Engineer: How does a binder grip a surface with so few side chains to hold? This site, on an ester cyclase from Chloroflexota, is rich in glycine and alanine, with exposed backbone lying between scattered aromatic and amide groups.

The target sequence is: MSNNQNTATGRRFFEEMLGKANWGLANDILAPDIIMHHPSSPQPVVGAGNVVGFLGAFRGGFPDMNMKVEFTFGEGEMVAVRWLMSGTHTAALFGIPPSGKAVNVAGISLLRFSDGKVVEDWVSEDSLGLMQQIGVIPIPG

The starting binder, an 87-residue miniprotein, is: MSELEKKFISEEEVEELMEKYGLSEQERQKIKGGYAYILKQIENGTDPEEVKKAIREFFNGVRQQGIIPDLDFLDELERIMLEPFEQ

Co-folded model of the target and the binder:
Amino acid sequence: MSNNQNTATGRRFFEEMLGKANWGLANDILAPDIIMHHPSSPQPVVGAGNVVGFLGAFRGGFPDMNMKVEFTFGEGEMVAVRWLMSGTHTAALFGIPPSGKAVNVAGISLLRFSDGKVVEDWVSEDSLGLMQQIGVIPIPG
Amino acid sequence: MSELEKKFISEEEVEELMEKYGLSEQERQKIKGGYAYILKQIENGTDPEEVKKAIREFFNGVRQQGIIPDLDFLDELERIMLEPFEQ
């Protein structure tokens, strides 16, 4: 039961909270003291408000963002979420002017749960592919 | 609707402040995310001291990350958000 609940919550994290910008869901999904390790942040992001703010900032570059969870699996208090992000780079992203390019970016997040809420999140995303798709880094060849 | 909820800055007022300071879309979405999280705590009747803590932690995190360089904006918005809790 707890594994099924945790995997369902992991799906809601990406498809509803992030994917639909329903940030109020963070009160149900994230522990107040959550720690998120994200490749775009040199330091861990600490606190549910700051995690939501960080994800909001990222989404700000792609106002039409869609998040799809391809699959999840859980073991103990851990849930792995394989996700696909799509959108159009129509606003500035971390100082990068909008490119107008459509993007498709895959990643994996490892979520640790306690009492049905995410207490820690390790993000591995294809940031190189993202930067190539928006034209910041050249595609080899 | 609680007294805190009635006194808390509205989404429209937050938008107006962000427009006044000329925040970028990324900066605006960071603020809107944190605002929505905090507002939901108020709507749920979370202990006012816990909400104050969440507000302070959010703005401290925003300052530490450096994504929003306009410290005057951050100081003003934080002050406005805390005002209902300091009466």

Analyst: Every structure and outcome here is a model's prediction, with no measurement behind it. Each design is compared with the parent, the best binder so far. Replacements are always in the binder, which meets the target mainly through helix 3.

Engineer: In helix 4, Phe58 rests against the target's Gly49 and Asn50. Is Phe58→Met predicted to be affinity-enhancing, affinity-reducing or affinity-neutral?

Analyst: Affinity-reducing, by prediction, so Phe58 stays. Methionine only grazes those residues, and may cover this shallow spot less well than the ring.

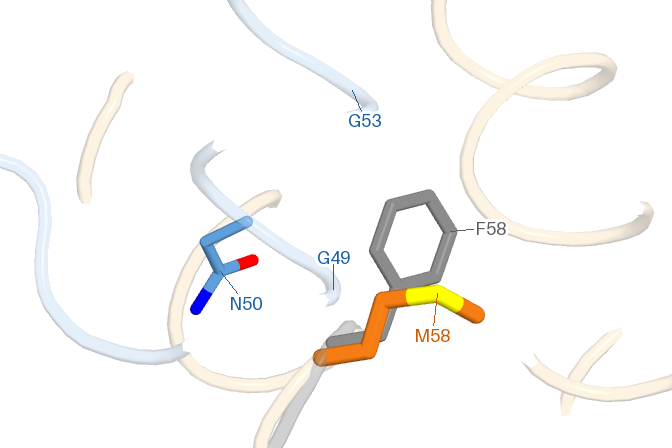
Phe58→Met beside target Gly49, Asn50 and Gly53, with the old side chain gray, the new one orange and the target's residues blue. Throughout, dashed lines are the polar contacts of just the one model drawn; only those that persist from model to model count as bonds in the text.

Engineer: Gln29, in helix 3, lies against the target's Gly56 and Gly60. Is Gln29→Thr an improvement or a regression in modelled binding?

Analyst: A large regression, and Gln29 stays. The binder has no reliable placement. Threonine branches right beside the backbone, which suits helices poorly and may crowd the target's glycines.

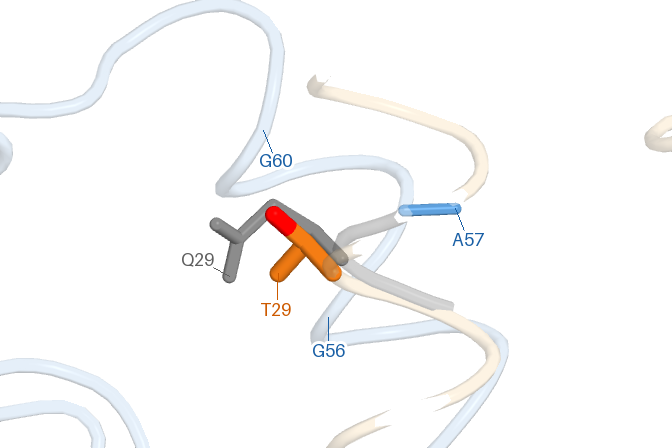
Gln29→Thr with target Gly56, Ala57 and Gly60.

Engineer: Gln26, in helix 3, hydrogen-bonds to the backbone of target Ala57 and Phe94, and contacts both residues and Leu93. Up, down or flat: predicted binding after Gln26→Trp?

Analyst: Far down, so the parent stands. The model cannot settle on a complex. An indole probably cannot reproduce the amide's hydrogen bonds, and may be too bulky here.

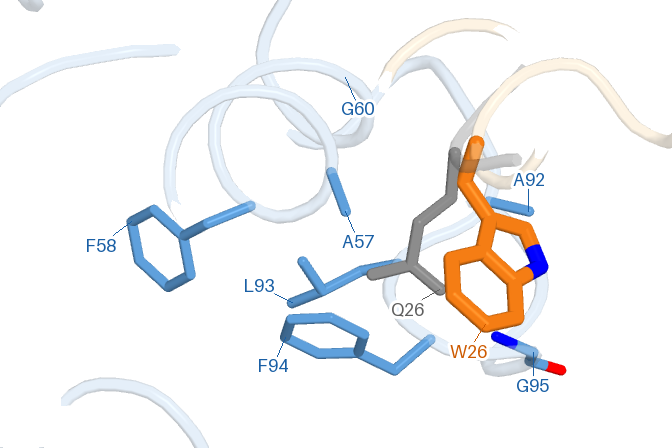
Gln26→Trp among target Ala57, Phe58, Gly60 and the loop from Ala92 to Gly95.

Engineer: Glu57, in helix 4, has a backbone hydrogen bond with target Asn50. Is Glu57→Val expected to keep, gain or lose binding?

Analyst: Likely to lose binding, so it is dropped. That bond survives, and binder Lys30 and Phe58 add backbone hydrogen bonds with Asn50. But Gln26 loses its packing against target Ala57, and Gln29 leaves Gly56 and Gly60. The binder seems to shift toward Asn50 at the expense of the start of helix 3.

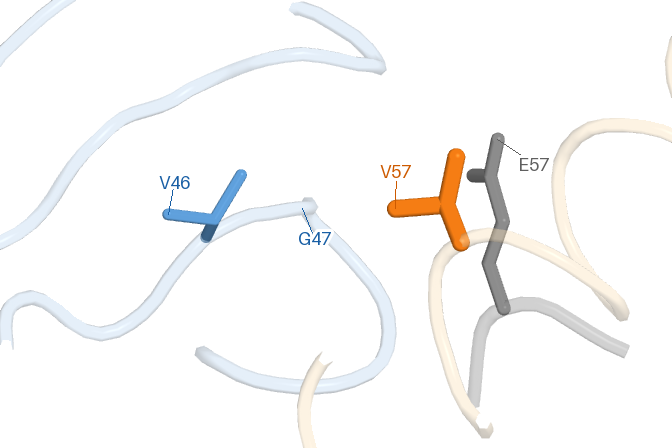
Glu57→Val with target Val46 and Gly47.

Engineer: Back to Gln29, against target Gly56 and Gly60. Does Gln29→Ser enhance predicted binding?

Analyst: Yes, the prediction improves, and this becomes the parent. Ser29 hydrogen-bonds to the backbone of Gly56. Threonine has a hydroxyl too, so the difference probably lies in serine's reaching that backbone without an extra methyl to accommodate.

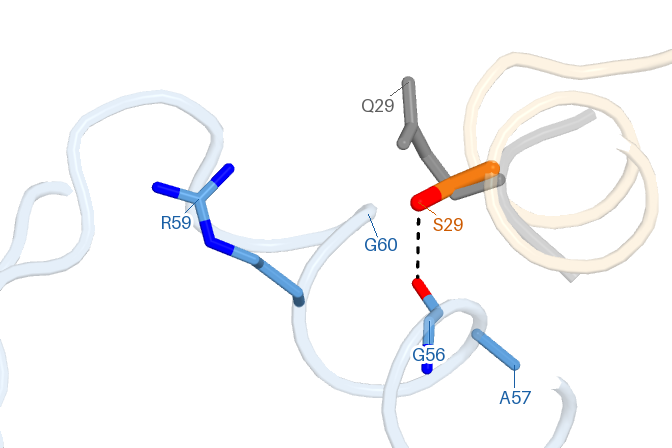
Gln29→Ser with target Gly56, Ala57, Arg59 and Gly60.

Engineer: Tyr37, in helix 3, covers target Ala26, Asn27, Ala48 and Gly49, and has a backbone hydrogen bond with Asn27. How would you categorise the predicted effect of Tyr37→Asn on affinity?

Analyst: Strongly affinity-reducing in the model, so Tyr37 stays. No dependable binding arrangement emerges. The ring bridges two stretches of the target, which a short polar side chain presumably cannot do.

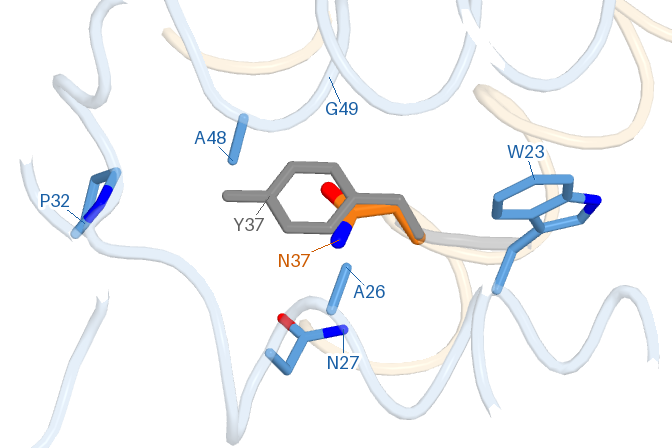
Tyr37→Asn, overlaid on the parent's pose, with target Trp23, Ala26, Asn27, Pro32, Ala48 and Gly49.

Engineer: Ser24, in the loop before helix 3, has no consistent contact with the target. Is Ser24→Asp a predicted improvement or regression?

Analyst: An improvement, and it is carried forward. Asp24 just brushes target Ala92, too little to explain the result. A negative charge can stabilise the start of a helix, which might help here.

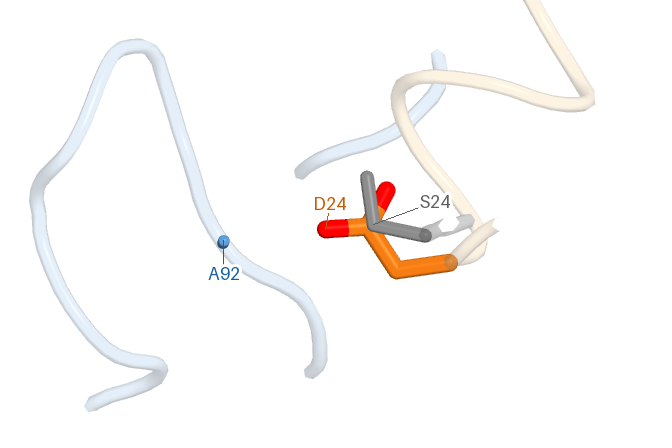
Ser24→Asp near target Ala92.

Engineer: In this parent, Glu57 only skims target Asn50. With Ser29 and Asp24 present, is computed binding up, down or flat after Glu57→Val?

Analyst: Far down, and Glu57 stays. Val57 makes a backbone hydrogen bond with Asn50, and binder Phe58 settles against that residue, but Ser29 loses its bond to target Gly56. Again, gains near Asn50 seem to be paid for in helix 3.

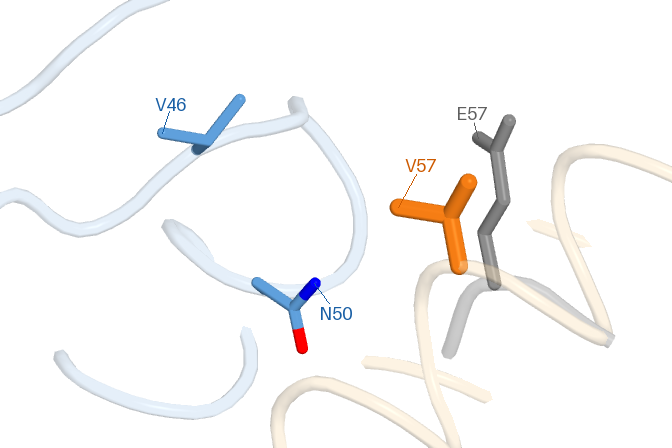
Glu57→Val with target Val46 and Asn50.

Engineer: Gly33, midway along helix 3, makes only faint contact with target Trp23 and Val52. Should we expect Gly33→Ala to keep, gain or lose binding?

Analyst: It is likely to gain binding, and becomes the parent. The methyl nestles against Trp23 and Val52, and binder Tyr37 now reaches Val52 too. Alanine probably fills a small hydrophobic gap, and it favors a helix more than glycine does.

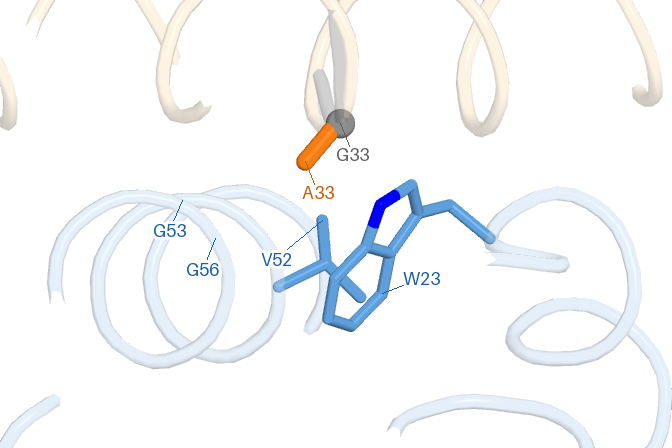
Gly33→Ala with target Trp23, Val52, Gly53 and Gly56.

Engineer: Glu25, at the start of helix 3, leans on target Ala91. Does Glu25→Gln enhance modelled binding?

Analyst: No, predicted binding is about unaltered, and Glu25 stays. Glutamine keeps Ala91 and adds target Pro63. Neither partner is charged, which may be why acid and amide serve alike.

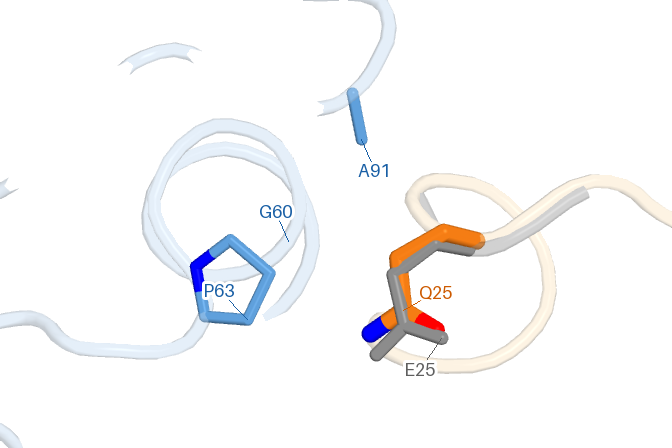
Glu25→Gln with target Gly60, Pro63 and Ala91.

Engineer: Tyr37 now spans target Ala26, Asn27, Ala48, Gly49 and Val52. Which category does the prediction give Tyr37→Phe: enhancing, reducing or neutral?

Analyst: Affinity-neutral in the model, so the parent keeps tyrosine. Phenylalanine retains those contacts and the backbone hydrogen bond with Asn27, and binder Gln41 gains a hydrogen bond to Asn27. Taken with the asparagine result, this suggests that the ring matters and the hydroxyl is dispensable.

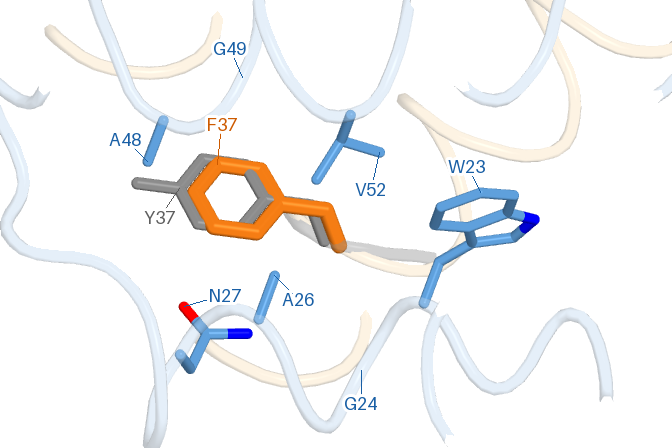
Tyr37→Phe with target Trp23, Gly24, Ala26, Asn27, Ala48, Gly49 and Val52.

Engineer: Ala33 sits against target Trp23 and Val52. For predicted binding, is Ala33→Arg an improvement or a regression?

Analyst: A large regression, and Ala33 stays. The binder's position becomes uncertain. A long, charged side chain probably finds neither room nor a partner in this hydrophobic spot.

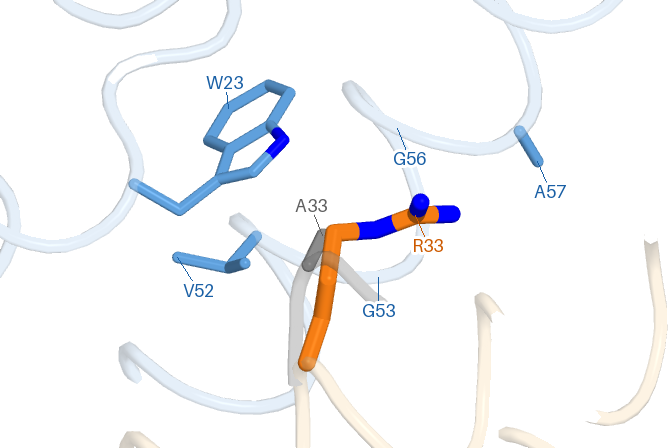
Ala33→Arg with target Trp23, Val52, Gly53, Gly56 and Ala57.

Engineer: Phe58 now rests on target Gly49. Up, down or flat for predicted binding after Phe58→Gln?

Analyst: Flat, so Phe58 remains. Glutamine has only glancing contact with Gly49 and Asn50, while binder Ile67 picks up target Ala57. The ring therefore seems inessential in this parent. Methionine made similarly light contact and fared worse in the starting binder, a difference the contacts do not explain.

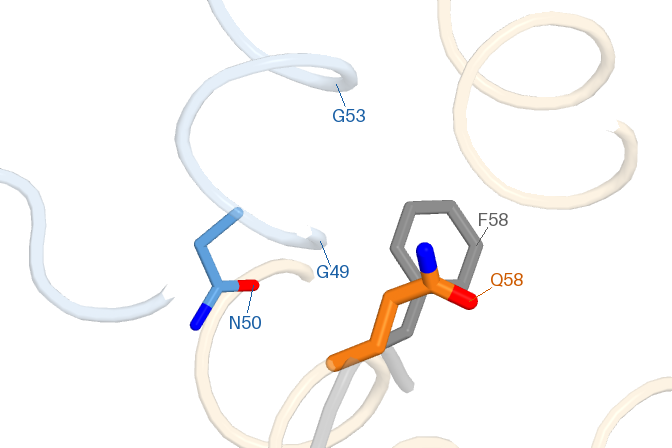
Phe58→Gln with target Gly49, Asn50 and Gly53.

Engineer: Lys30, in helix 3, lies across target Gly53 and Ala57 and hydrogen-bonds to the Gly53 backbone. Is Lys30→Met expected to keep, gain or lose binding?

Analyst: Likely to gain binding, and it becomes the parent. Met30 gives up the hydrogen bond but still covers both residues. Binder Gln41 bonds to target Asn27, and Ile67 meets Ala57, though each contact has also appeared in a neutral design. Methionine plausibly covers this nonpolar patch without the cost of partly burying a charge.

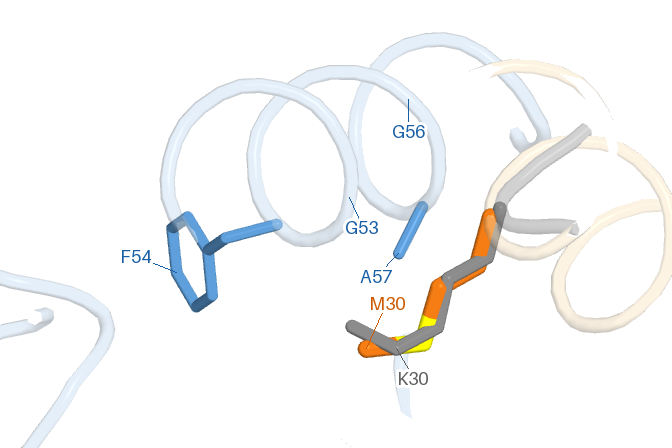
Lys30→Met with target Gly53, Phe54, Gly56 and Ala57.

Engineer: Ala33 still contacts target Trp23 and Val52. Does Ala33→Trp enhance predicted binding?

Analyst: No, it sharply reduces predicted binding, and is dropped. Tryptophan keeps both partners and reaches target Ala21 and Gly56, while binder Phe58 gains Asn50. However, Tyr37 loses its packing and hydrogen bond with target Asn27, and Lys40 leaves target Gly24. The indole seems to prop that end of helix 3 away from the surface.

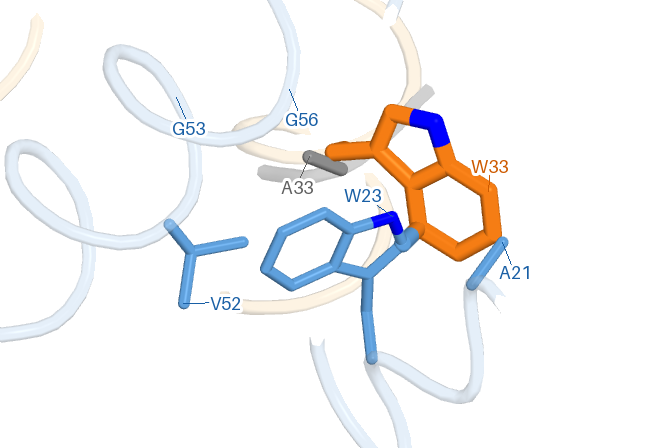
Ala33→Trp with target Ala21, Trp23, Val52, Gly53 and Gly56.

Engineer: At the same alanine, beside target Trp23 and Val52, how do you categorise the predicted effect of Ala33→Met?

Analyst: Strongly affinity-reducing, by prediction, so Ala33 stays. The model finds no trustworthy fit. Methionine is uncharged and flexible, yet it fares badly like arginine and tryptophan, which points to size as the limit.

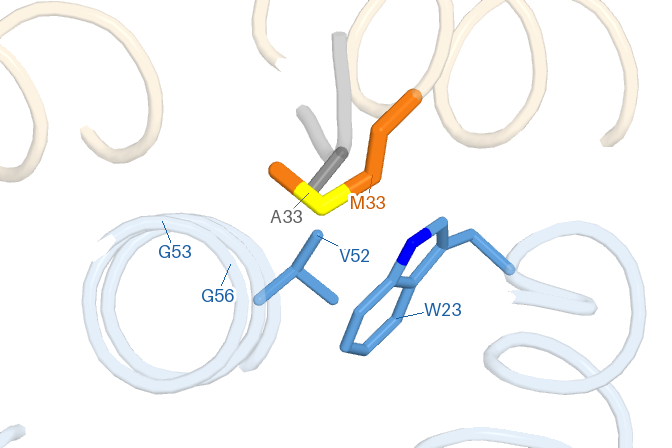
Ala33→Met with target Trp23, Val52, Gly53 and Gly56.

Engineer: Which design is best overall?

Analyst: The one carrying Ser24→Asp, Gln29→Ser, Lys30→Met and Gly33→Ala. It is predicted to bind far better than the start, with a confidently modelled interface.

Its sequence is: MSELEKKFISEEEVEELMEKYGLDEQERSMIKAGYAYILKQIENGTDPEEVKKAIREFFNGVRQQGIIPDLDFLDELERIMLEPFEQ

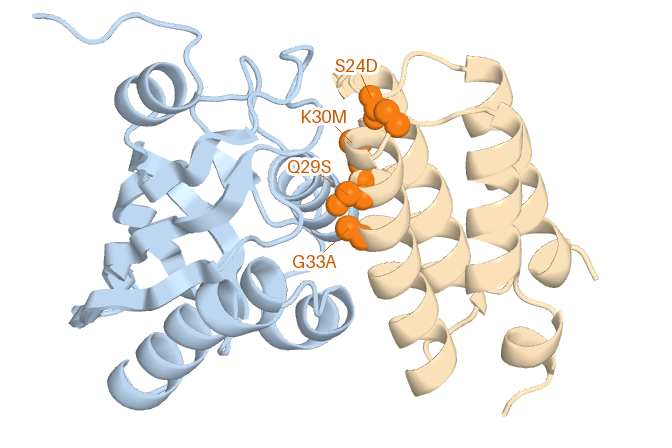
The final complex, with the target pale blue, the binder pale orange and side chains that differ from the start as orange spheres.

Engineer: What does this target want from a binder?

Analyst: The predictions favor a helix lying close against the target's small residues. Along binder helix 3, they favor glutamine at 26, bonding to the backbone of target Ala57 and Phe94, and serine at 29, bonding to that of Gly56. Position 30 prefers methionine to lysine over Gly53 and Ala57, position 33 wants alanine against Trp23 and Val52, and position 37 wants an aromatic ring, tyrosine or phenylalanine. Binder Lys40, Gln41 and Ile67 add contacts, but their alternatives are untested.

At the edges, aspartate is favored at 24, and glutamine is tolerated at 25 and 58. The predictions argue against tryptophan at 26, threonine at 29, large side chains at 33, asparagine at 37, valine at 57 and methionine at 58. Extra contacts appear to be a poor trade when they unseat helix 3.